User: The target is a beta/gamma crystallin 'Greek key' domain-containing protein from Actinopteri.

Target sequence: MELFEGADFADQCVEVCEDVPFLQGRGLTKNCINSLKVYGDGAWVLYEEPNFRGRMYIVERGDYSSHVEWQAQNPNIQSIRRVVNYF

Starting antibody Fv: VH: QVQLVQSGAEVRKPGASVTVSCKTSGYIFKAFSTVWVRQAPGQGLEWMGVIRPRNGDIYFAQKFKGRVTLTRDTSTSTVFMELSSLRSDDTAIYYCAREKLGLRDDVLFRYIDFWGQGTLVTVSS VL: DIVMTQSPLSLPVTPGEAASISCRSSQSLLLGEGNLFLDWYLQKPGQSPQLLIYLGSDRFTGVPHRFSGSGSGTEFTLKISRVEAEDVGVYYCMQTLKLGTFGQGTKVEIK

Folding the sequences together gives this model.
């Protein structure tokens, strides 16, 4: 999965392949994600707080050009985790 | 407000194909899957298949494999179901419905929260 | 494939009485720590189906508290504590563990 601080896949980007309890420790300059691309067959959970806490959102394989596309009111994402039972 | 509005009733002969459209509004089209369910006259509900609108991934009940095609048009927020090689026992009301994803204790679950009005497809010689 | 079996298929009731509908699956619908992958739907006469219960026991938004769901890995129950005239229709259980499968339906009607 690729995470972008800007909308439409712009600005600072980080690639992740595993659960990340603190995203901003991976080279992001903000605690926000405004777009993302999901690869592979799995799905992911985005959390507003570190350590898989707070409001959560689910994303599936495909491109999300803004945080509205995962139905969030704000772009604050600080941890992510893989879904264990995605079919 | 969430709406799924289906195309009108269809009549076909055995061996033909039919396409039912499902136009959605009041929600982000790419955020929800669309499930197709049918109901023969006087019978129960039968799950047919689902399409992921973001990536186009499609899953079918085994009974319909090879006869059902699901497509979508993201620019019009519309899903299409095509059933081919029609038989008289395909006469039914066909529903499209919205499937929502949820999460509990790291386990993904799904439920169907909004349904279209149904489309009667009649297959007769 | 997962087979879903409902009983009874027809359930005449008197308003104000309790009603109980059973559903059995051919495979366990339990995943993880107590998550039951079974939903309940109601189809009122002449209408599209509507969601009542998801994950075995969770009421969908706006569903009256007289509806409750319970179950084990393969056996599930929907209870209506005090049936009202608006509760008539056909009730379907649906497994959601592997795609989807409906039960045959239980027709609830006023006797």
């Amino acid at each position: 999965m690729e995470l972008f601080e800007g909308a439409d896949f712009a600005d600072q980007c980080v690639e992740v392949c595993e659960d990340v309890p603190f995203l901003q420790g991976r080279g992001l300059t903000k605690n926000c994600i405004n777009s993302l691309k999901v690869y592979g067959d799995g799905a992911w959970v985005l959390y507003e707080e570190p350590n898989f806490r707070g409001r959560m959102y689910i994303v599936e394989r495909g491109d999300y050009s803004s945080h509205v596309e995962w139905q969030a009111q704000n772009p604050n994402i600080q941890s992510i985790r893989r879904v264990v039972n995605y079919f | 407000q969430v709406q799924l509005v289906q195309s009108g009733a269809e009549v076909r002969k055995p061996g033909a194909s039919v396409t039912v459209s499902c136009k959605t509004s009041g929600y982000i089209f790419k955020a929800f899957s669309t499930v197709w369910v049918r109901q023969a006259p006087g019978q129960g509900l039968e799950w047919m298949g689902v399409i992921r609108p973001r990536n186009g991934d499609i899953y079918f009940a085994q009974k319909f494999k090879g006869r059902v095609t699901l497509t979508r048009d993201t620019s019009t927020s519309t899903v299409f179901m095509e059933l081919s090689s029609l038989r008289s026992d395909d006469t039914a009301i066909y529903y499209c419905a919205r499937e929502k994803l949820g999460l509990r204790d790291d386990v993904l679950f799904r439920y169907i929260d909004f349904w279209g009005q149904g489309t009667l497809v009649t297959v007769s010689s | 494939d997962i087979v879903m079996t409902q009983s009874p298929l027809s359930l005449p009731v008197t308003p104000g009485e309790a009603a109980s509908i059973s559903c059995r699956s051919s495979q366990s619908l339990l995943l993880g720590e107590g998550n039951l992958f079974l939903d309940w739907y109601l189809q009122k006469p002449g209408q599209s189906p509507q969601l009542l219960i998801y994950l075995g026991s969770d009421r969908f938004t706006g569903v009256p508290h007289r509806f409750s769901g319970s179950g084990s890995g393969t056996e599930f129950t929907l209870k209506i504590s005090r049936v009202e005239a608006e509760d008539v229709g056909v009730y379907y259980c649906m497994q959601t563990l592997k795609l989807g499968t409906f039960g045959q339906g239980t027709k609830v009607e006023i006797k």

Reply: Every structure and binding change discussed here is a computational prediction, not an observation.

User: Numbering each chain sequentially, with H: for heavy and L: for light, do L to F at position H:101 and D to A at H:106 strengthen or weaken the complex?

Reply: Neither, by prediction, so the starting design remains the current lead. In CDR-H3, H:F101 rests against target I58 as the leucine does. H:A106 gives up the salt bridge to target R81 but stays against it and adds a backbone hydrogen bond with V84, which may compensate.

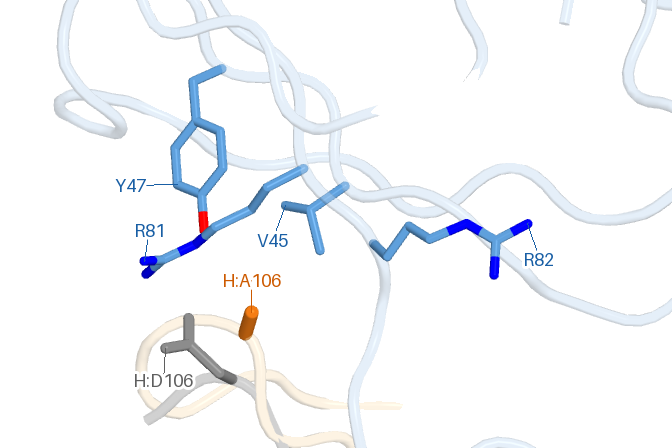
D to A at H:106 near target R81, with the old side chain gray, the new one orange and target residues blue. Throughout, dashed lines are the polar contacts of just the one model drawn; the text follows the consensus of the predictions, so the two can differ.

User: How is binding affected by F to L at H:32 and R to Y at H:54?

Reply: Negatively, in the prediction. H:R54, in CDR-H2, forms a salt bridge with target E69 and hydrogen bonds to Y64 and the backbones of D63 and E69. Tyrosine lies against Y64 and E69, but of those polar links it keeps only the one to the E69 backbone. That is the likelier cause, since either residue at H:32 only grazes target Q71.

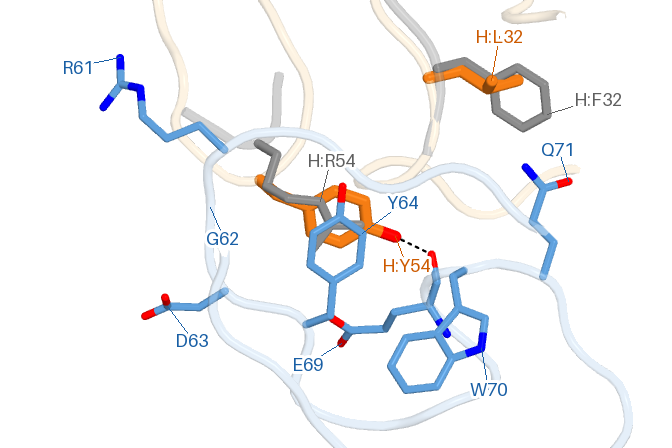
R to Y at H:54 and F to L at H:32, with target Y64, E69 and Q71.

User: Is the design with N to D at H:55 and D to K at H:106 predicted to bind more strongly?

Reply: No, it appears comparable. H:D55 trades a hydrogen bond to the backbone of target R61 for a salt bridge with that residue. H:K106 puts a positive charge beside target R81, normally unfavorable, but gains the V84 backbone bond. These effects may cancel.

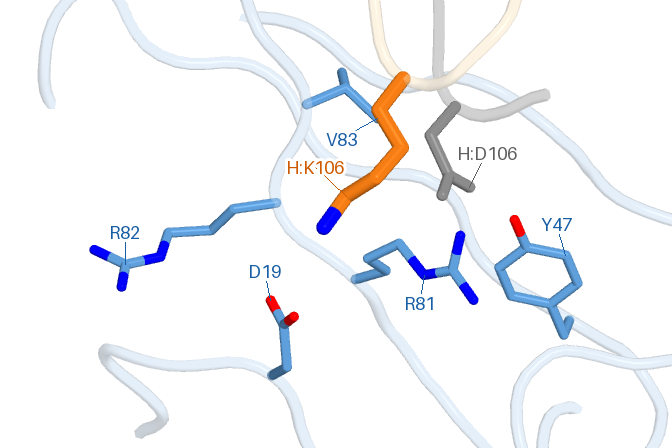
D to K at H:106, with target D19 and R81.

User: Does R to Y at H:54 with D to F at H:106 enhance affinity over the current lead?

Reply: No, predicted affinity is diminished. H:F106 loses the salt bridge to target R81, though it lies against R81 and V83 and bonds to the V84 backbone. H:Y54 again lacks the salt bridge to target E69. Both designs with this tyrosine decline, which points to it.

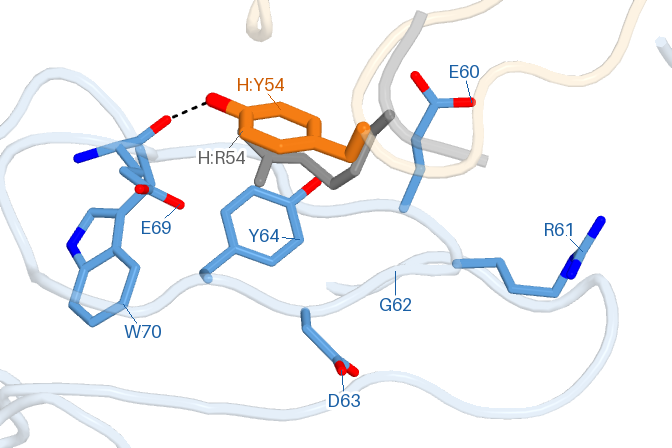
R to Y at H:54, with target D63, Y64 and E69.

User: What would you anticipate from R to E at H:52, R to F at H:54 and V to N at H:107?

Reply: A large predicted decline. The complex is too uncertain to read new contacts from. In the current lead, H:R52 and H:R54 pair with target E60 and E69, while H:V107 only brushes N85. Removing both positive charges and bringing an acid toward E60 plausibly spoils the match to this acidic patch.

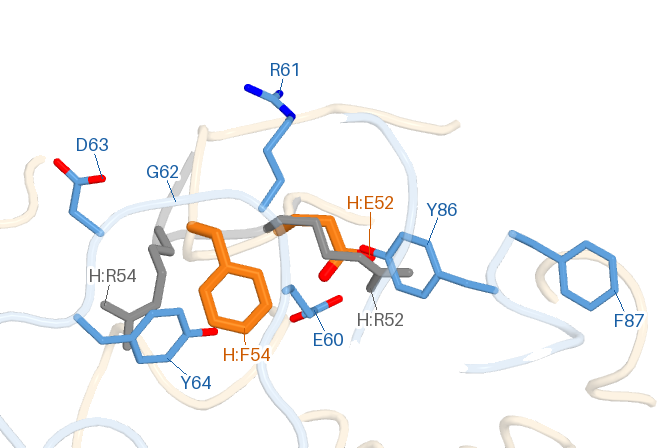
R to E at H:52 and R to F at H:54, overlaid on the current lead's pose near target E60 and Y64.

User: Do D to K at H:106 and V to A at H:107 strengthen or weaken the complex?

Reply: They are predicted to do neither. This time the lysine finds a salt bridge with target D19, while staying against R81 and bonding to the V84 backbone. H:107 remains marginal, brushing V84 instead of N85. An acid at H:106 seems dispensable.

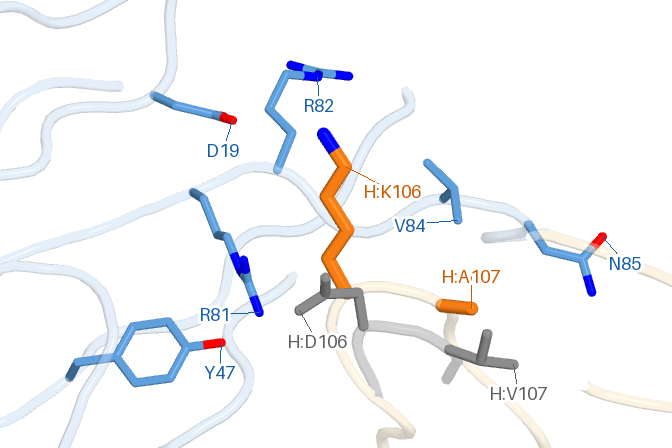
D to K at H:106 and V to A at H:107, with target D19, R81 and V84.

User: How is binding affected by V to I at H:107 and L to I at H:108?

Reply: It isn't really, in the prediction. H:I107 still only skims target N85. H:I108 loses the contact with target Y86 but keeps hydrophobic I58 and V83 and the backbone hydrogen bond to N85, which seems sufficient.

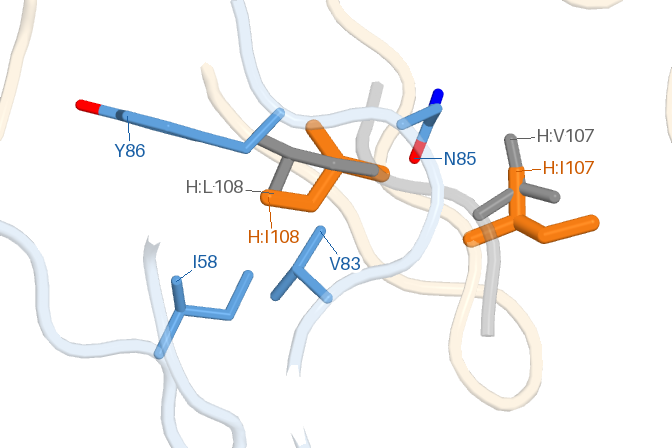
V to I at H:107 and L to I at H:108, with target I58, V83, N85 and Y86.

User: Is the design with F to L at H:32, R to K at H:54 and Y to P at H:59 predicted to bind more strongly?

Reply: No, it appears comparable. H:K54 preserves the salt bridge to target E69 and the bond to the D63 backbone. H:L32 still grazes Q71, and H:P59 loses only a faint contact with F87. Since H:L32 is tolerated here, the earlier declines more likely reflect the missing charge at H:54.

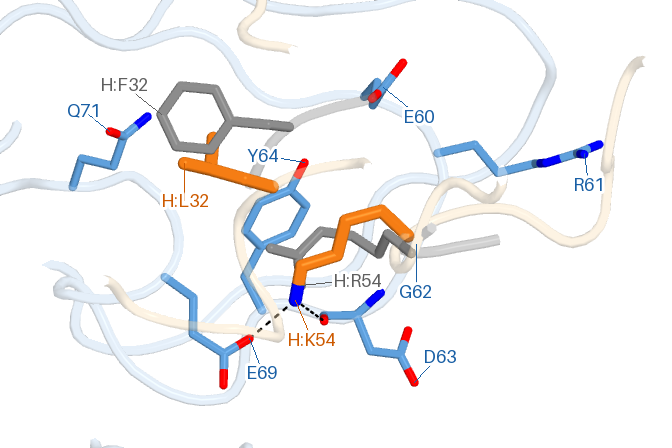
R to K at H:54 and F to L at H:32, with target D63, E69 and Q71.

User: Does L to Q at H:108 with R to E at H:110 enhance affinity?

Reply: No, modelled affinity is diminished, and no reliable binding arrangement emerges. In the current lead, H:L108 sits against target I58, V83 and Y86, a nonpolar surface that probably suits glutamine poorly. H:R110 only brushes Y86 and F87, but its charge reversal could also contribute.

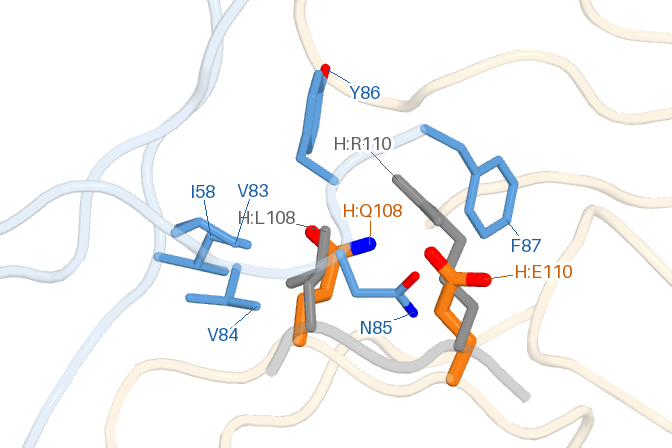
L to Q at H:108 and R to E at H:110, with target I58, V83, Y86 and F87.

User: What would you anticipate from I to L at H:28 and L to G at L:97?

Reply: A predicted improvement, making this the current lead. In CDR-H1, H:28 goes from skimming target V68 and Q71 to resting against E69. In CDR-L3, the leucine has no consistent target contact, while glycine just reaches Y86. A closer fit at either site could be responsible.

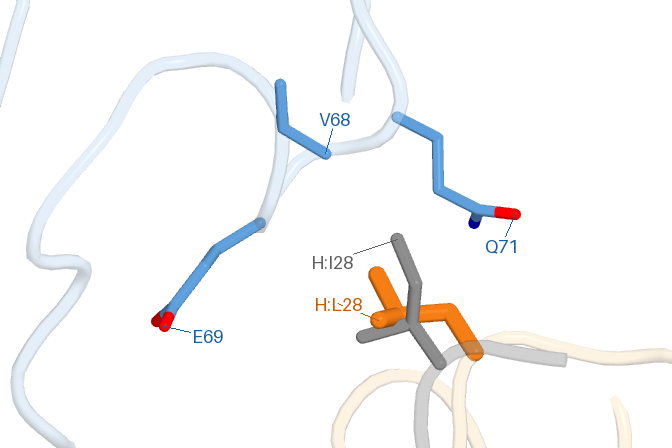
I to L at H:28, with target V68, E69 and Q71.

User: Do R to K at H:52 and N to S at H:55 strengthen or weaken that complex?

Reply: They strengthen it in the prediction, and both carry forward into the current lead. H:K52 keeps the salt bridge to target E60. H:S55 loses the hydrogen bond to the R61 backbone, while H:L101 gains contact with E60. Smaller side chains may let the loops settle better, but the contacts don't clearly explain the gain.

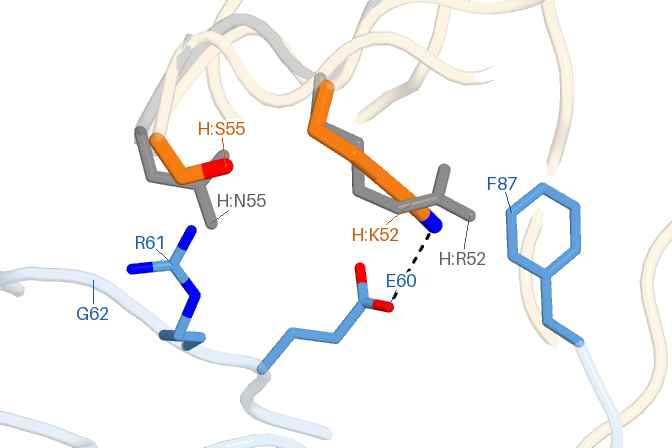
R to K at H:52 and N to S at H:55, with target E60 and R61.

User: How is binding affected by G to P at H:102, R to F at H:110 and F to Y at L:37?

Reply: Very negatively, by prediction, with no trustworthy placement on the target. In the current lead, H:R110 pairs with target E60, hydrogen bonds to N85 and lies against F87; phenylalanine cannot supply those polar links. Proline might also distort CDR-H3, where H:G102 grazes I58. L:F37 only brushes Y86, but the mutations can't be separated.

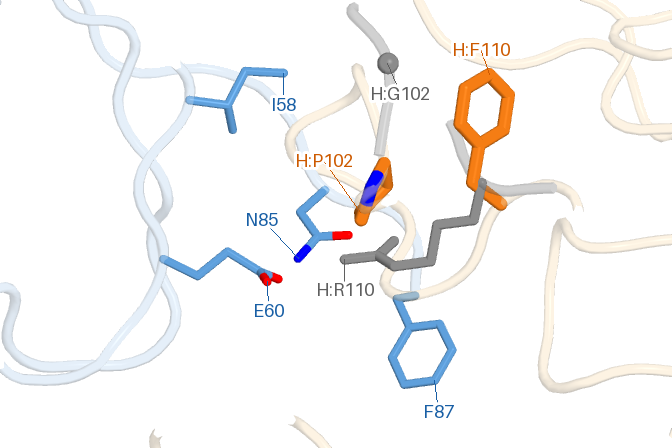
R to F at H:110 and G to P at H:102, overlaid on the current lead's pose near target I58, E60, N85 and F87.

User: Is the design with F to N at H:32 and L to D at L:31 predicted to bind more strongly?

Reply: No, it appears to bind more weakly. L:L31, in CDR-L1, rests against target Y86, a contact aspartate loses. H:N32 also drops the faint contact with Q71. Losing nonpolar cover on the Y86 ring is a plausible cause.

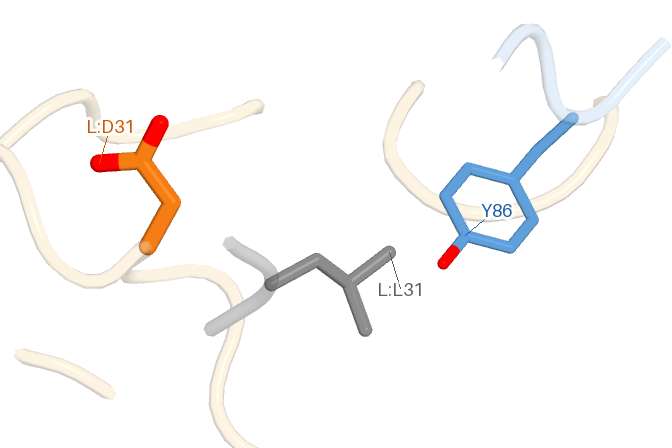
L to D at L:31, with target Y86.

User: Do I to T at H:58, D to L at H:106 and V to S at H:107 enhance affinity?

Reply: Yes, predicted affinity is enhanced, and this design becomes the current lead. H:L106 replaces the salt bridge to target R81 with packing, perhaps along the arginine's nonpolar stem, and keeps the V84 backbone bond. H:S107 stays against Y86, which L:F37 now also packs against. H:58 is off the interface before and after. No single mutation can be credited.

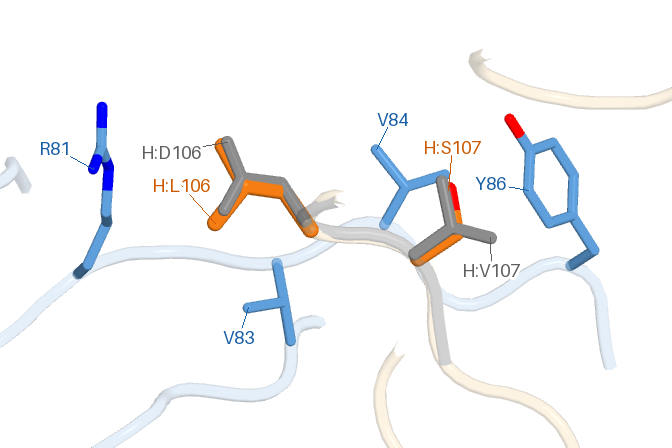
D to L at H:106 and V to S at H:107, with target R81, V84 and Y86.

User: What would you anticipate from I to L at H:112, G to A at L:56 and G to L at L:97?

Reply: A predicted decline. None of the new residues contacts the target consistently, and L:97 loses its light touch on Y86. Although H:L108 gains Y86, it loses its backbone bond with V84, while H:L103 leaves V83 and H:S107 leaves Y86. This suggests an indirect shift of CDR-H3.

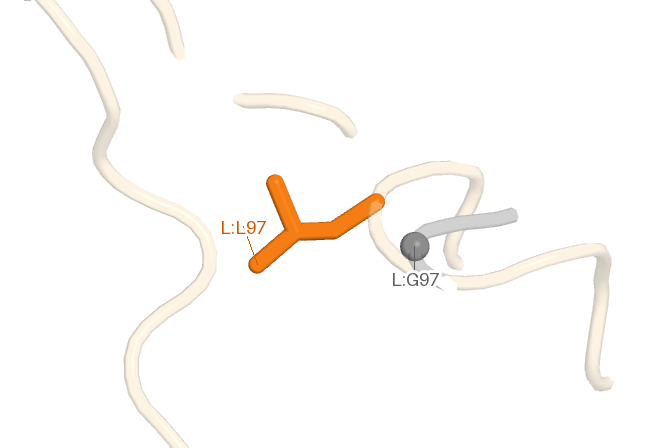
G to L at L:97, with no target residue close enough to draw.

User: Do K to V at H:100 and I to L at H:112 strengthen or weaken the complex?

Reply: They are predicted to weaken it. Neither position has a lasting target contact before or after, yet H:L101, H:L103 and H:S107 lose target I58, V83 and Y86 respectively, while H:L108 gains Y86. The mutated positions may support the loop's shape. H:L112 appears in both this decline and the previous one, but never alone.

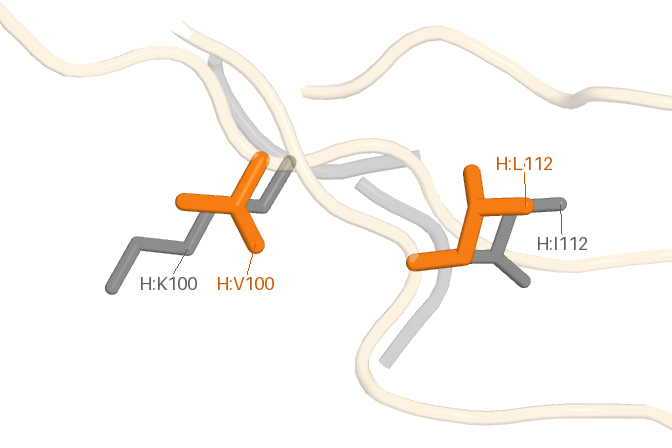
K to V at H:100 and I to L at H:112, with no target residue close enough to draw.

User: How is binding affected by S to G at H:33 and F to H at L:37?

Reply: Negatively, in the prediction. L:H37 keeps contact with target Y86, though with a more polar ring. H:33 stays off the interface, but nearby H:K30 loses its salt bridge to E69 and H:A31 leaves Q71. Glycine may loosen CDR-H1, outweighing contacts gained elsewhere.

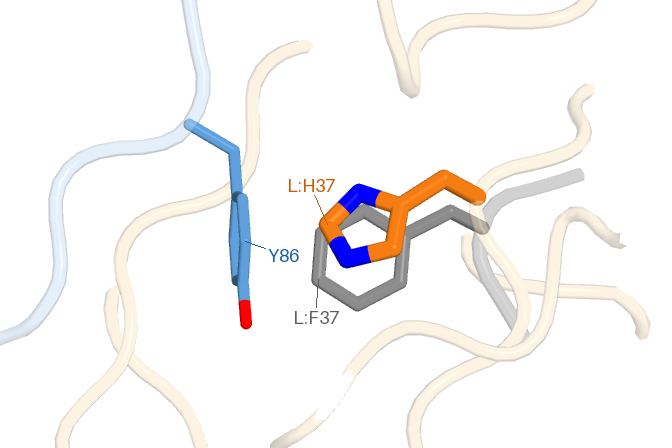
F to H at L:37, with target Y86.

User: Which design is best overall, and what does this target want from a binder?

Reply: The best carries L at H:28, K at H:52, S at H:55, T at H:58, L at H:106, S at H:107 and G at L:97. It is predicted to bind far better than the start, with moderate confidence in its interface.

Its sequence: VH: QVQLVQSGAEVRKPGASVTVSCKTSGYLFKAFSTVWVRQAPGQGLEWMGVIKPRSGDTYFAQKFKGRVTLTRDTSTSTVFMELSSLRSDDTAIYYCAREKLGLRDLSLFRYIDFWGQGTLVTVSS VL: DIVMTQSPLSLPVTPGEAASISCRSSQSLLLGEGNLFLDWYLQKPGQSPQLLIYLGSDRFTGVPHRFSGSGSGTEFTLKISRVEAEDVGVYYCMQTGKLGTFGQGTKVEIK

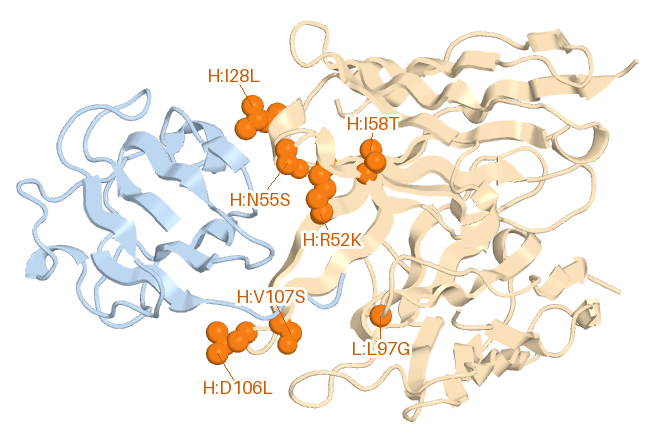
The final complex, with the target pale blue, the binder pale orange and side chains that differ from the start as orange spheres.

The predictions favor positive charges facing the target's acids: lysine or arginine at H:52 for E60 and at H:54 for E69, which H:K30 also reaches. H:D57 supplies the opposite charge for target R61.

They also favor hydrophobic side chains at H:101, H:103 and H:108 over target V45, I58 and V83. H:106 tolerates varied side chains and needs no salt bridge to R81; leucine serves in the best design. Target Y86 is covered by L:L31, L:F37 and H:S107, and F87 by residues including H:V50, H:Y59 and H:R110.

Judging from combined mutations, the predictions argue against aromatics at H:54, an acid at H:52, polar replacements at H:108 or L:31, and losing H:R110. They also suggest caution at H:33, H:100, H:102 and H:112, which scarcely meet the target but may hold the loops in shape.